# Shaping a nanobody interface against a PIN domain protein

The starting design is a 123-residue nanobody that rests its CDR1 and CDR2 loops against a largely helical surface of a PIN domain-containing protein from Pseudomonadota. Every statement about binding comes from a predicted interface, so structures and outcomes alike are computed rather than measured.

Target sequence: MKAVDTNIIVRYVTQDDPSQSPIAEHFLLTNECFISDTVLLETAWVLRSSYRMRRKDLAATLRDILRLPSVCVADRDLVEWAIHRFEAGADFADMMHILGGRDTDGFVSFETNLAGLAGSSSPIPVETLA

Starting nanobody: QLQLQESGPGLVKPSETLSLTCTVSGGSVSTIFYRWSWIRQPPGKGLEWIGHIQLFGSAKYNPSLENRVTISVDTSKNQFSLKLSSVTAADTAVYYCARTEGTSRNELLFDYRGQGTLVTVSS

Predicted structure:
């Protein structure tokens, strides 16, 4: 199993480079690949900012990446929760930050709406600091 | 179950633009695993691949048509479309929309195809 950089994923997904995209595709389809939380976050940002994807389309793309049979992530259920909340209107970075704190007693923020955006399936309580 | 349905005018005048839409149901065009294709069959001839498009707008066309063809995708309506400009009688054909696996190297190998729609180019 090997960890992959954001550009490996982006070249595969977008097929935008006639040289690198076939190489990235072959590697991702024929090797066990680990995608870290930070690479997932960067991938989402690149696809959103560089390709102007609609929220639902970006959510579908992230799910497709997780469904690749060769792809592993640290916590698939929590990443799927983060994608689901993102599709429903939450900021993806915020959801991934909450996920990153999963082994703690809670996630603290000044943002008053964050608890509602994370929803009842949040891995930890979300507390508004006043 | 995935279904594809072609729609558009059945009659187009020479020199005008042929415009067709494929509506996808039972599945989504918002996927990285598939390409969304247009194919045609002129009367008494075999299938001819027109082109395809992937989710990120990466389109590829038959070289014989590429100067006149545009394929686009509208994910909000779950549709993809064909525009073929400057048509002549030679463009009279049954037009099909189809889905192909994203890794397939055969442009005419598809797992789902619409019923087809006849487009006649005539004065």
């Amino acid at each position: 199993m090997k960890a992959v950089d954001t550009n490996i994923i982006v070249r595969y997904v977008t097929q935008d480079d006639p040289s690198q995209s076939p190489i990235a595709e072959h590697f991702l389809l024929t090797n066990e690949c680990f995608i870290s939380d930070t690479v997932l976050l960067e991938t989402a940002w690149v696809l959103r900012s560089s390709y102007r994807m609609r929220r639902k389309d970006l959510a579908a793309t992230l799910r497709d990446i997780l469904r690749l049979p060769s792809v592993c992530v640290a916590d698939r259920d929590l990443v799927e929760w983060a994608i689901h909340r993102f599709e429903a209107g939450a900021d993806f970075a915020d959801m991934m930050h909450i996920l990153g704190g999963r082994d703690t007693d809670g996630f603290v923020s000044f943002e008053t709406n964050l608890a509602g955006l994370a929803g009842s399936s949040s891995p930890i309580p979300v507390e508004t600091l006043a | 179950q995935l279904q594809l349905q072609e729609s558009g005018p059945g009659l187009v005048k020479p020199s005008e633009t042929l415009s067709l839409t494929c509506t996808v149901s039972g599945g989504s065009v918002s996927t990285i695993f598939y390409r969304w294709s247009w194919i045609r069959q002129p009367p008494g001839k075999g299938l001819e691949w027109i082109g395809h498009i992937q989710l990120f707008g990466s389109a590829k066309y038959n070289p014989s048509l590429e100067n006149r063809v545009t394929i686009s995708v509208d994910t909000s309506k779950n549709q993809f479309s064909l525009k073929l400009s400057s048509v002549t009688a030679a463009d009279t054909a049954v037009y099909y929309c189809a889905r192909t696996e994203g890794t397939s190297r055969n442009e005419l190998l598809f797992d789902y195809r619409g019923q087809g729609t006849l487009v006649t180019v005539s004065s």

Numbering runs sequentially along each chain and follows no antibody scheme. In CDR1, S30 hydrogen-bonds to target D57 and T31 to target D64. Binder I32 lies against target Y12, V13 and D64, with a hydrogen bond from its backbone to D64, while its neighbour F33 covers target D64 and L68.

In CDR2, L55 meets target M53, and F56 occupies a mostly nonpolar patch formed by target V13, T14, L47, Y51 and M53. From the nanobody framework, T75 rests on target D57 and hydrogen-bonds to it. Each step modifies the current lead and is judged against it.

## Step 1: S58I

With S58I in CDR2, computed binding goes up. Serine only grazes target T14 and Q15, whereas isoleucine settles against target T14 and D16, probably because its larger side chain spans the gap. Binder Q54 also gains hydrogen bonds to the backbone of target V13 and T14, and binder I32 reaches target T61. This variant becomes the current lead.

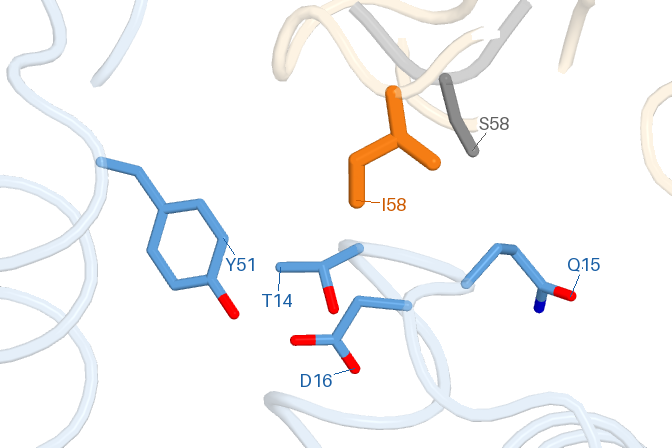
S58I with the old side chain in gray, the new one in orange, and target T14, Q15, D16 and Y51 in blue. These views use one predicted model apiece and draw its polar contacts as dashes; only those that persist from model to model count as bonds in the text.

## Step 2: L55N

L55N comes out far behind in the prediction. In the current lead, this CDR2 leucine leans on target M53 and D57; the asparagine variant cannot be placed reliably. A polar amide is plausibly a poor partner for the greasy methionine side chain. Leucine stays.

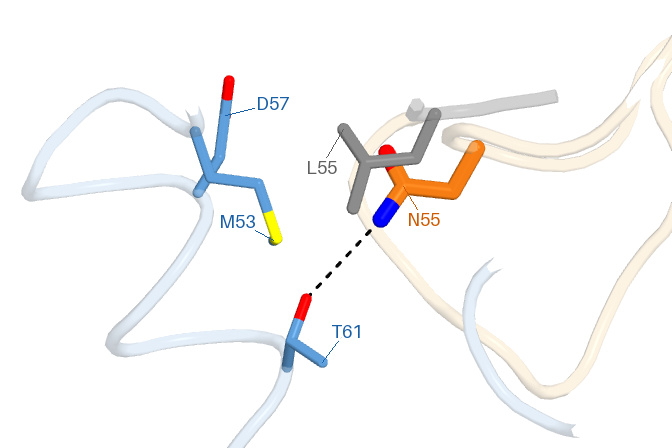
L55N beside target M53, D57 and T61.

## Step 3: F56Y

Adding a hydroxyl through F56Y lowers computed binding. Phenylalanine contacts target V13, T14, L47, Y51, M53 and T61. Tyrosine keeps only M53 from that set, and instead touches and hydrogen-bonds to target D57. The contacts that binder I32 and Q54 gained in step 1 also vanish. The new polar bond apparently cannot repay the lost packing, so phenylalanine is kept.

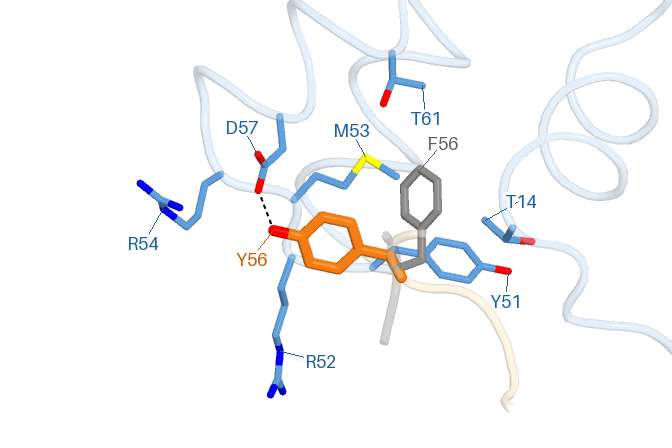
F56Y with target residues including T14, Y51, M53, D57 and T61.

## Step 4: I32L

Computed binding goes down sharply with I32L, and the substitution is dropped. Isoleucine fits against target V13, T61 and D64 while its backbone bonds to D64, but leucine yields no dependable arrangement. The two are equal in size and similarly hydrophobic, which suggests that the position of the branch matters here.

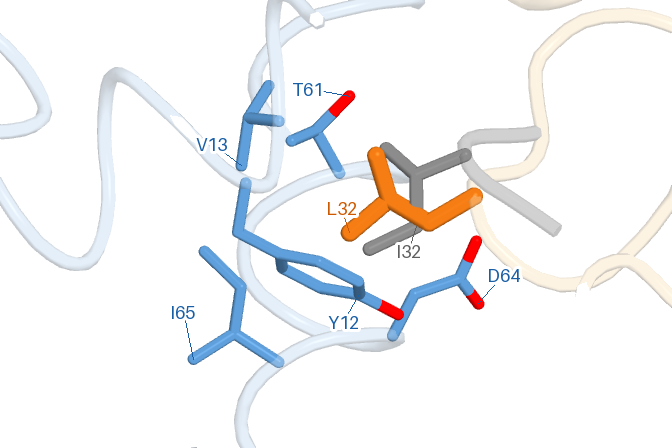
I32L among target Y12, V13, T61, D64 and I65.

## Step 5: T31N and F56N

Together, T31N and F56N fall far behind the current lead in the prediction, and neither is kept. The pair alters both a hydrogen-bond partner of target D64 and the ring lying on the patch around target L47 and M53. How the variant would sit is uncertain. Losing nonpolar contact is a plausible cause, but the two effects cannot be separated.

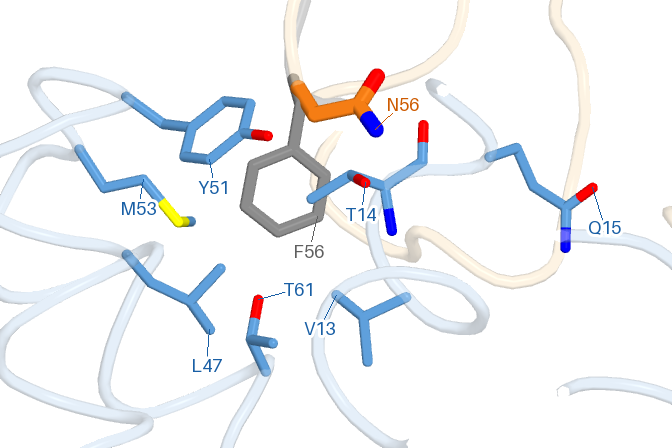
F56N, with the variant laid onto the earlier design's pose, near target V13, T14, L47, Y51 and M53.

## Step 6: F56K

F56K brings a large drop in computed binding. The ring's broad contact with the target gives way to a complex too uncertain to interpret. Lysine probably pays heavily for bringing a charge among target V13, L47 and M53. The current lead is unchanged.

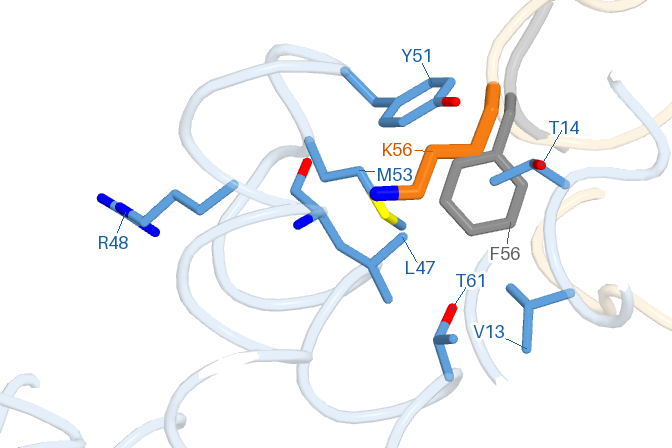
F56K, with the variant laid onto the earlier design's pose, near target V13, L47, R48, Y51 and M53.

## Step 7: I32N

The prediction puts I32N far behind, so isoleucine remains. An amide replaces the hydrocarbon that meets target V13, T61 and D64, and no trustworthy binding geometry emerges. Asparagine could in principle make the same backbone hydrogen bond, so the loss points toward side-chain fit and polarity.

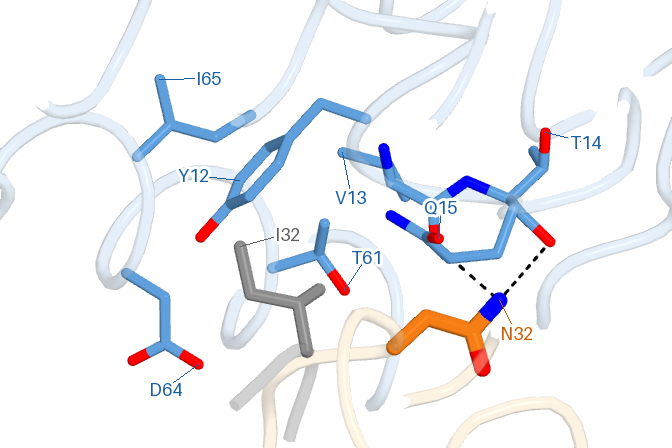
I32N with target residues including Y12, V13, T61, D64 and I65.

## Step 8: S30F

After S30F, computed binding falls steeply. The small serine hydrogen-bonds to target D57, while the phenylalanine variant has no well-defined position on the target. A phenyl ring offers the carboxylate no comparable bond and may also crowd the helix. Serine is retained.

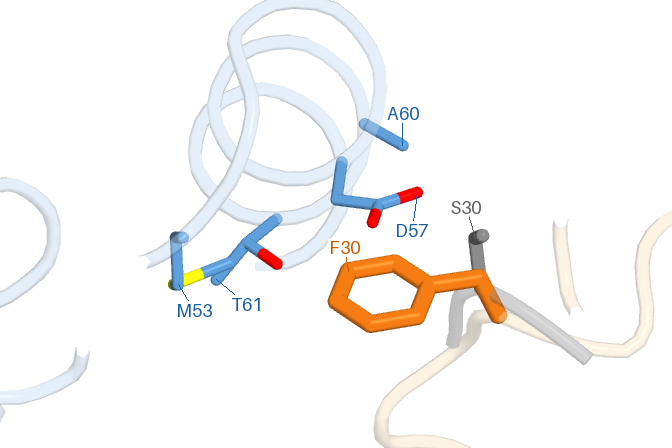
S30F facing target M53, D57, A60 and T61.

## Step 9: G102S and E107P

The CDR3 pair G102S and E107P comes out ahead in the prediction, and both enter the current lead. Binder position 102 only brushes target E25 before and after, and position 107 has no stable contact in either form. Elsewhere, binder I32 gains target Y12, binder F56 loses target Y51, and binder Q54 gives up its bond to the target V13 backbone and its packing against target T14.

These contacts do not explain the gain. Removing a glycine and adding a proline could stiffen the loop, but neither substitution can be credited alone.

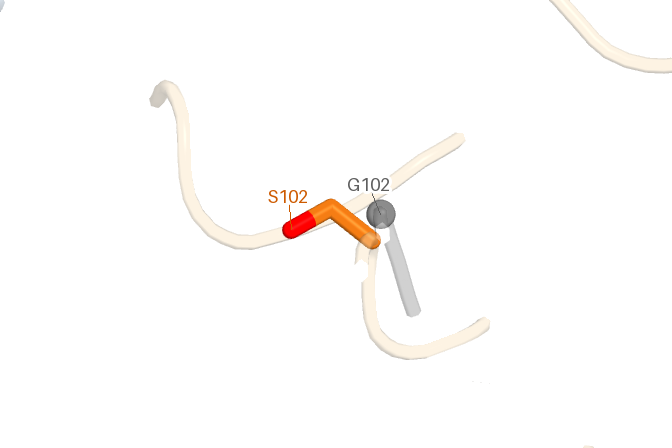
G102S, with no target residue close enough to be drawn.

## Step 10: F56V

F56V leaves computed binding about level. Phenylalanine now touches target V13, T14, L47 and M53, and valine keeps that set except for trading L47 for Y51. Binder I58 also loses contact with target D16. The patch seems to accept a smaller hydrophobic group without needing an aromatic ring. With no clear gain, the current lead keeps F56.

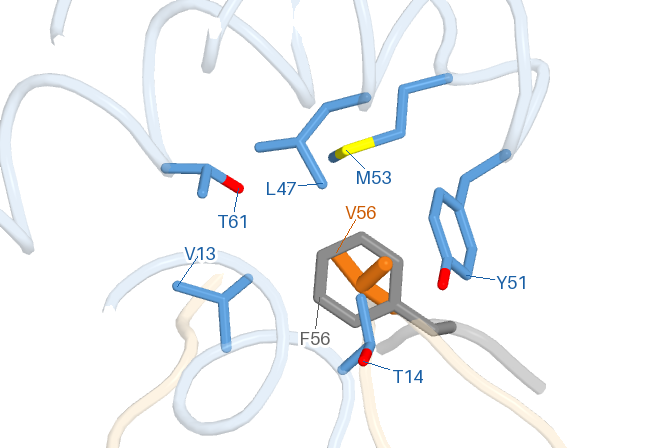
F56V among target V13, T14, L47, Y51, M53 and T61.

## Step 11: S30Y and S102G

Combining S30Y with the reversion S102G sends computed binding far down, and both are discarded. The serines they replace bond to target D57 and skim target E25, respectively; the variant's own contacts cannot be read with confidence. A bulky ring at binder position 30 is the likelier culprit given step 8, although this pair does not isolate it.

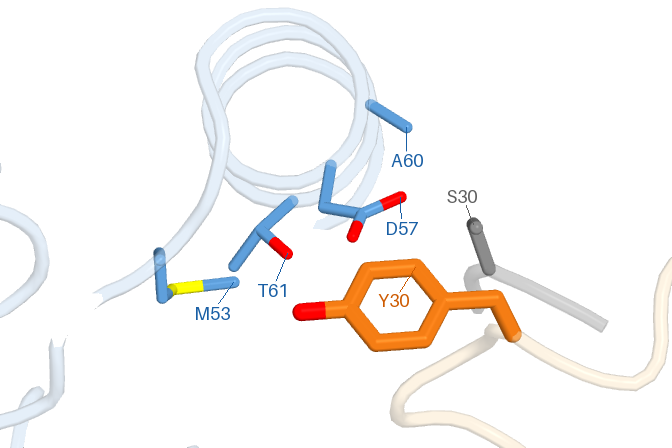
S30Y beside target M53, D57, A60 and T61.

## Step 12: T31R and F56T

T31R with F56T trails by a wide margin in the prediction, so the current lead stands. No reliable complex is found. Arginine may be too long to replace threonine's bond to target D64, despite its complementary charge. Threonine at binder position 56 resembles valine in shape but brings a hydroxyl to the nonpolar patch. Either or both could be responsible.

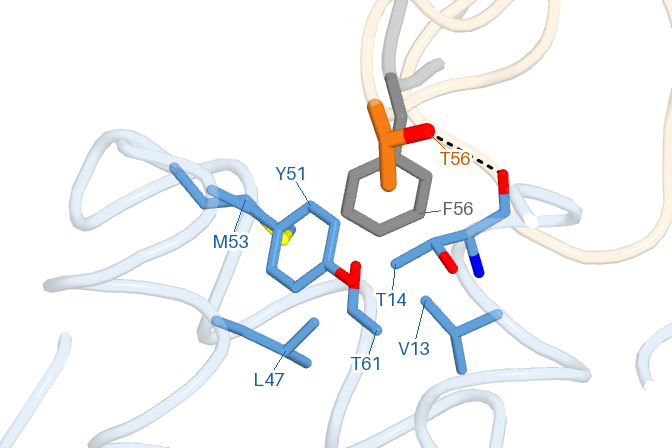
F56T with target V13, T14, L47, Y51, M53 and T61.

## Step 13: T31S

Computed binding goes down with T31S. Threonine hydrogen-bonds to target D64, whereas serine makes only glancing contact despite keeping a hydroxyl. Threonine's methyl group may help hold that hydroxyl in a useful orientation. T31 is kept.

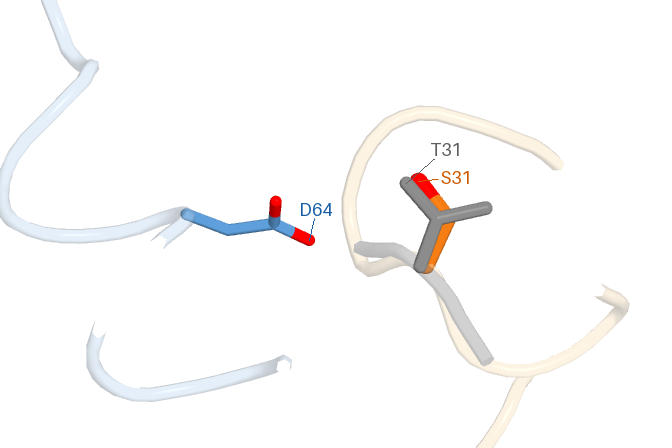
T31S next to target D64.

## Step 14: F33M

F33M comes out behind in the prediction and is set aside. Methionine lies against target D64 and L68 just as phenylalanine does, and binder S30 even adds packing against target D57. Contact partners alone do not account for the loss. A flat, rigid ring may cover this surface better than a flexible chain.

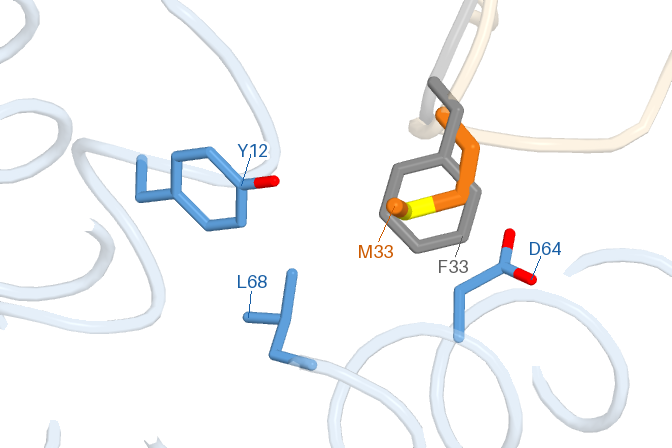
F33M near target Y12, D64 and L68.

## Step 15: I32T

I32T causes a steep fall in computed binding. Isoleucine in the current lead nestles among target Y12, V13, T61 and D64, while threonine leaves the docking unresolved. Threonine also branches close to the backbone but is smaller and polar, so branching alone appears insufficient. Isoleucine stays.

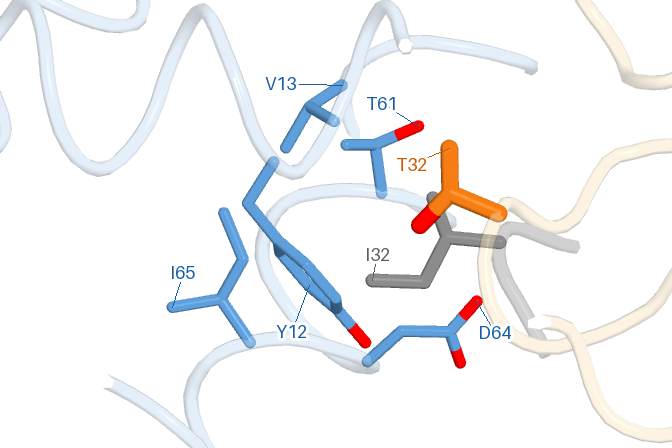
I32T among target Y12, V13, T61, D64 and I65.

## Step 16: Q54N

With Q54N in CDR2, computed binding goes up by a large margin, and the variant becomes the current lead. Glutamine at this stage only skims target V13 and Q15, whereas asparagine hydrogen-bonds to the backbone of target T14. Binder F56 adds target Y51 and T61, and binder I32 exchanges target Y12 for I65. Shortening the side chain by one methylene may position the amide better and let nearby hydrophobic residues settle more closely.

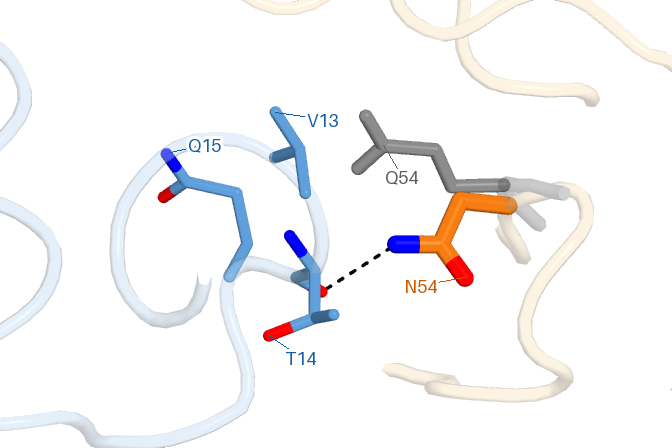
Q54N beside target V13, T14 and Q15.

## Step 17: I32W

I32W lands far behind in the prediction and is not adopted. Isoleucine sits against target V13, T61, D64 and I65, with its backbone bonded to D64. The tryptophan variant finds no convincing placement, probably because its double ring is too large for this space.

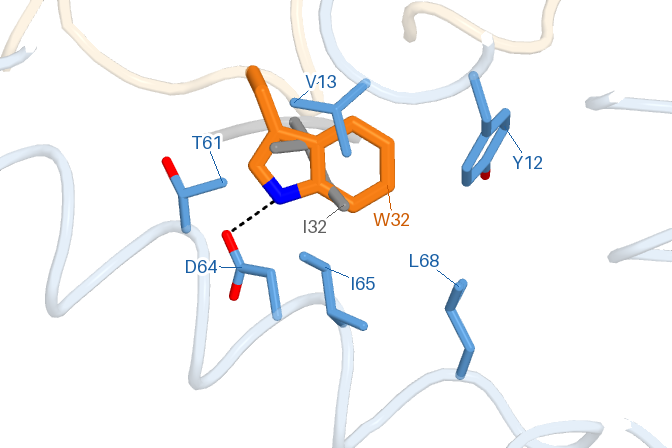
I32W with target Y12, V13, T61, D64, I65 and L68.

## The resulting design: Q54N, S58I, G102S and E107P

The best design is the lead from step 16, which comes out far ahead of the start in the prediction and has a confidently modelled interface.

Final nanobody: QLQLQESGPGLVKPSETLSLTCTVSGGSVSTIFYRWSWIRQPPGKGLEWIGHINLFGIAKYNPSLENRVTISVDTSKNQFSLKLSSVTAADTAVYYCARTESTSRNPLLFDYRGQGTLVTVSS

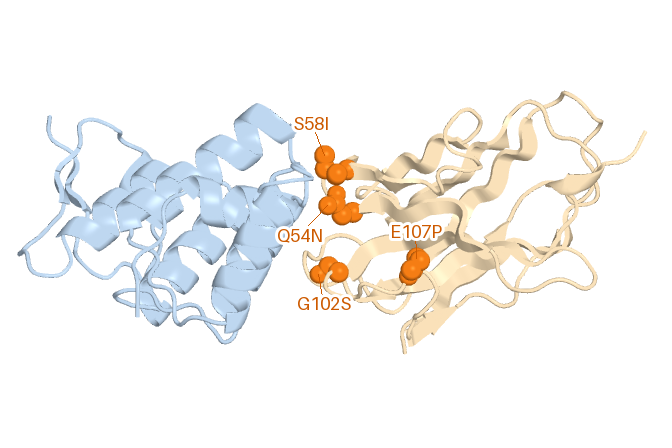
The whole final complex, with the target in pale blue, the binder in pale orange and the side chains that differ from the start as orange spheres.

## What this target wants from a binder

In CDR1, the predictions favor small hydroxyl side chains facing the target's aspartates: serine at position 30 for target D57 and threonine at 31 for target D64. Binder position 32 appears to need both the shape and the hydrophobicity of isoleucine, since leucine, asparagine, threonine and tryptophan all sharply reduce computed binding. At binder position 33, phenylalanine is preferred to methionine.

In CDR2, they favor a nonpolar side chain at 56, either phenylalanine or valine, for the patch around target V13 and M53. Around it they prefer asparagine at 54 to bond to the target T14 backbone, leucine over asparagine at 55, and isoleucine at 58 against target D16. The framework also contributes in the final model, though it was never varied: T75 hydrogen-bonds to target R54 and D57, and binder S76 touches target R54. In CDR3, S102 and P107 are favored as a pair despite little direct contact.

The predictions argue against aromatic bulk at binder position 30, trimming T31 to serine, reshaping I32, and bringing a charge or polar group to position 56.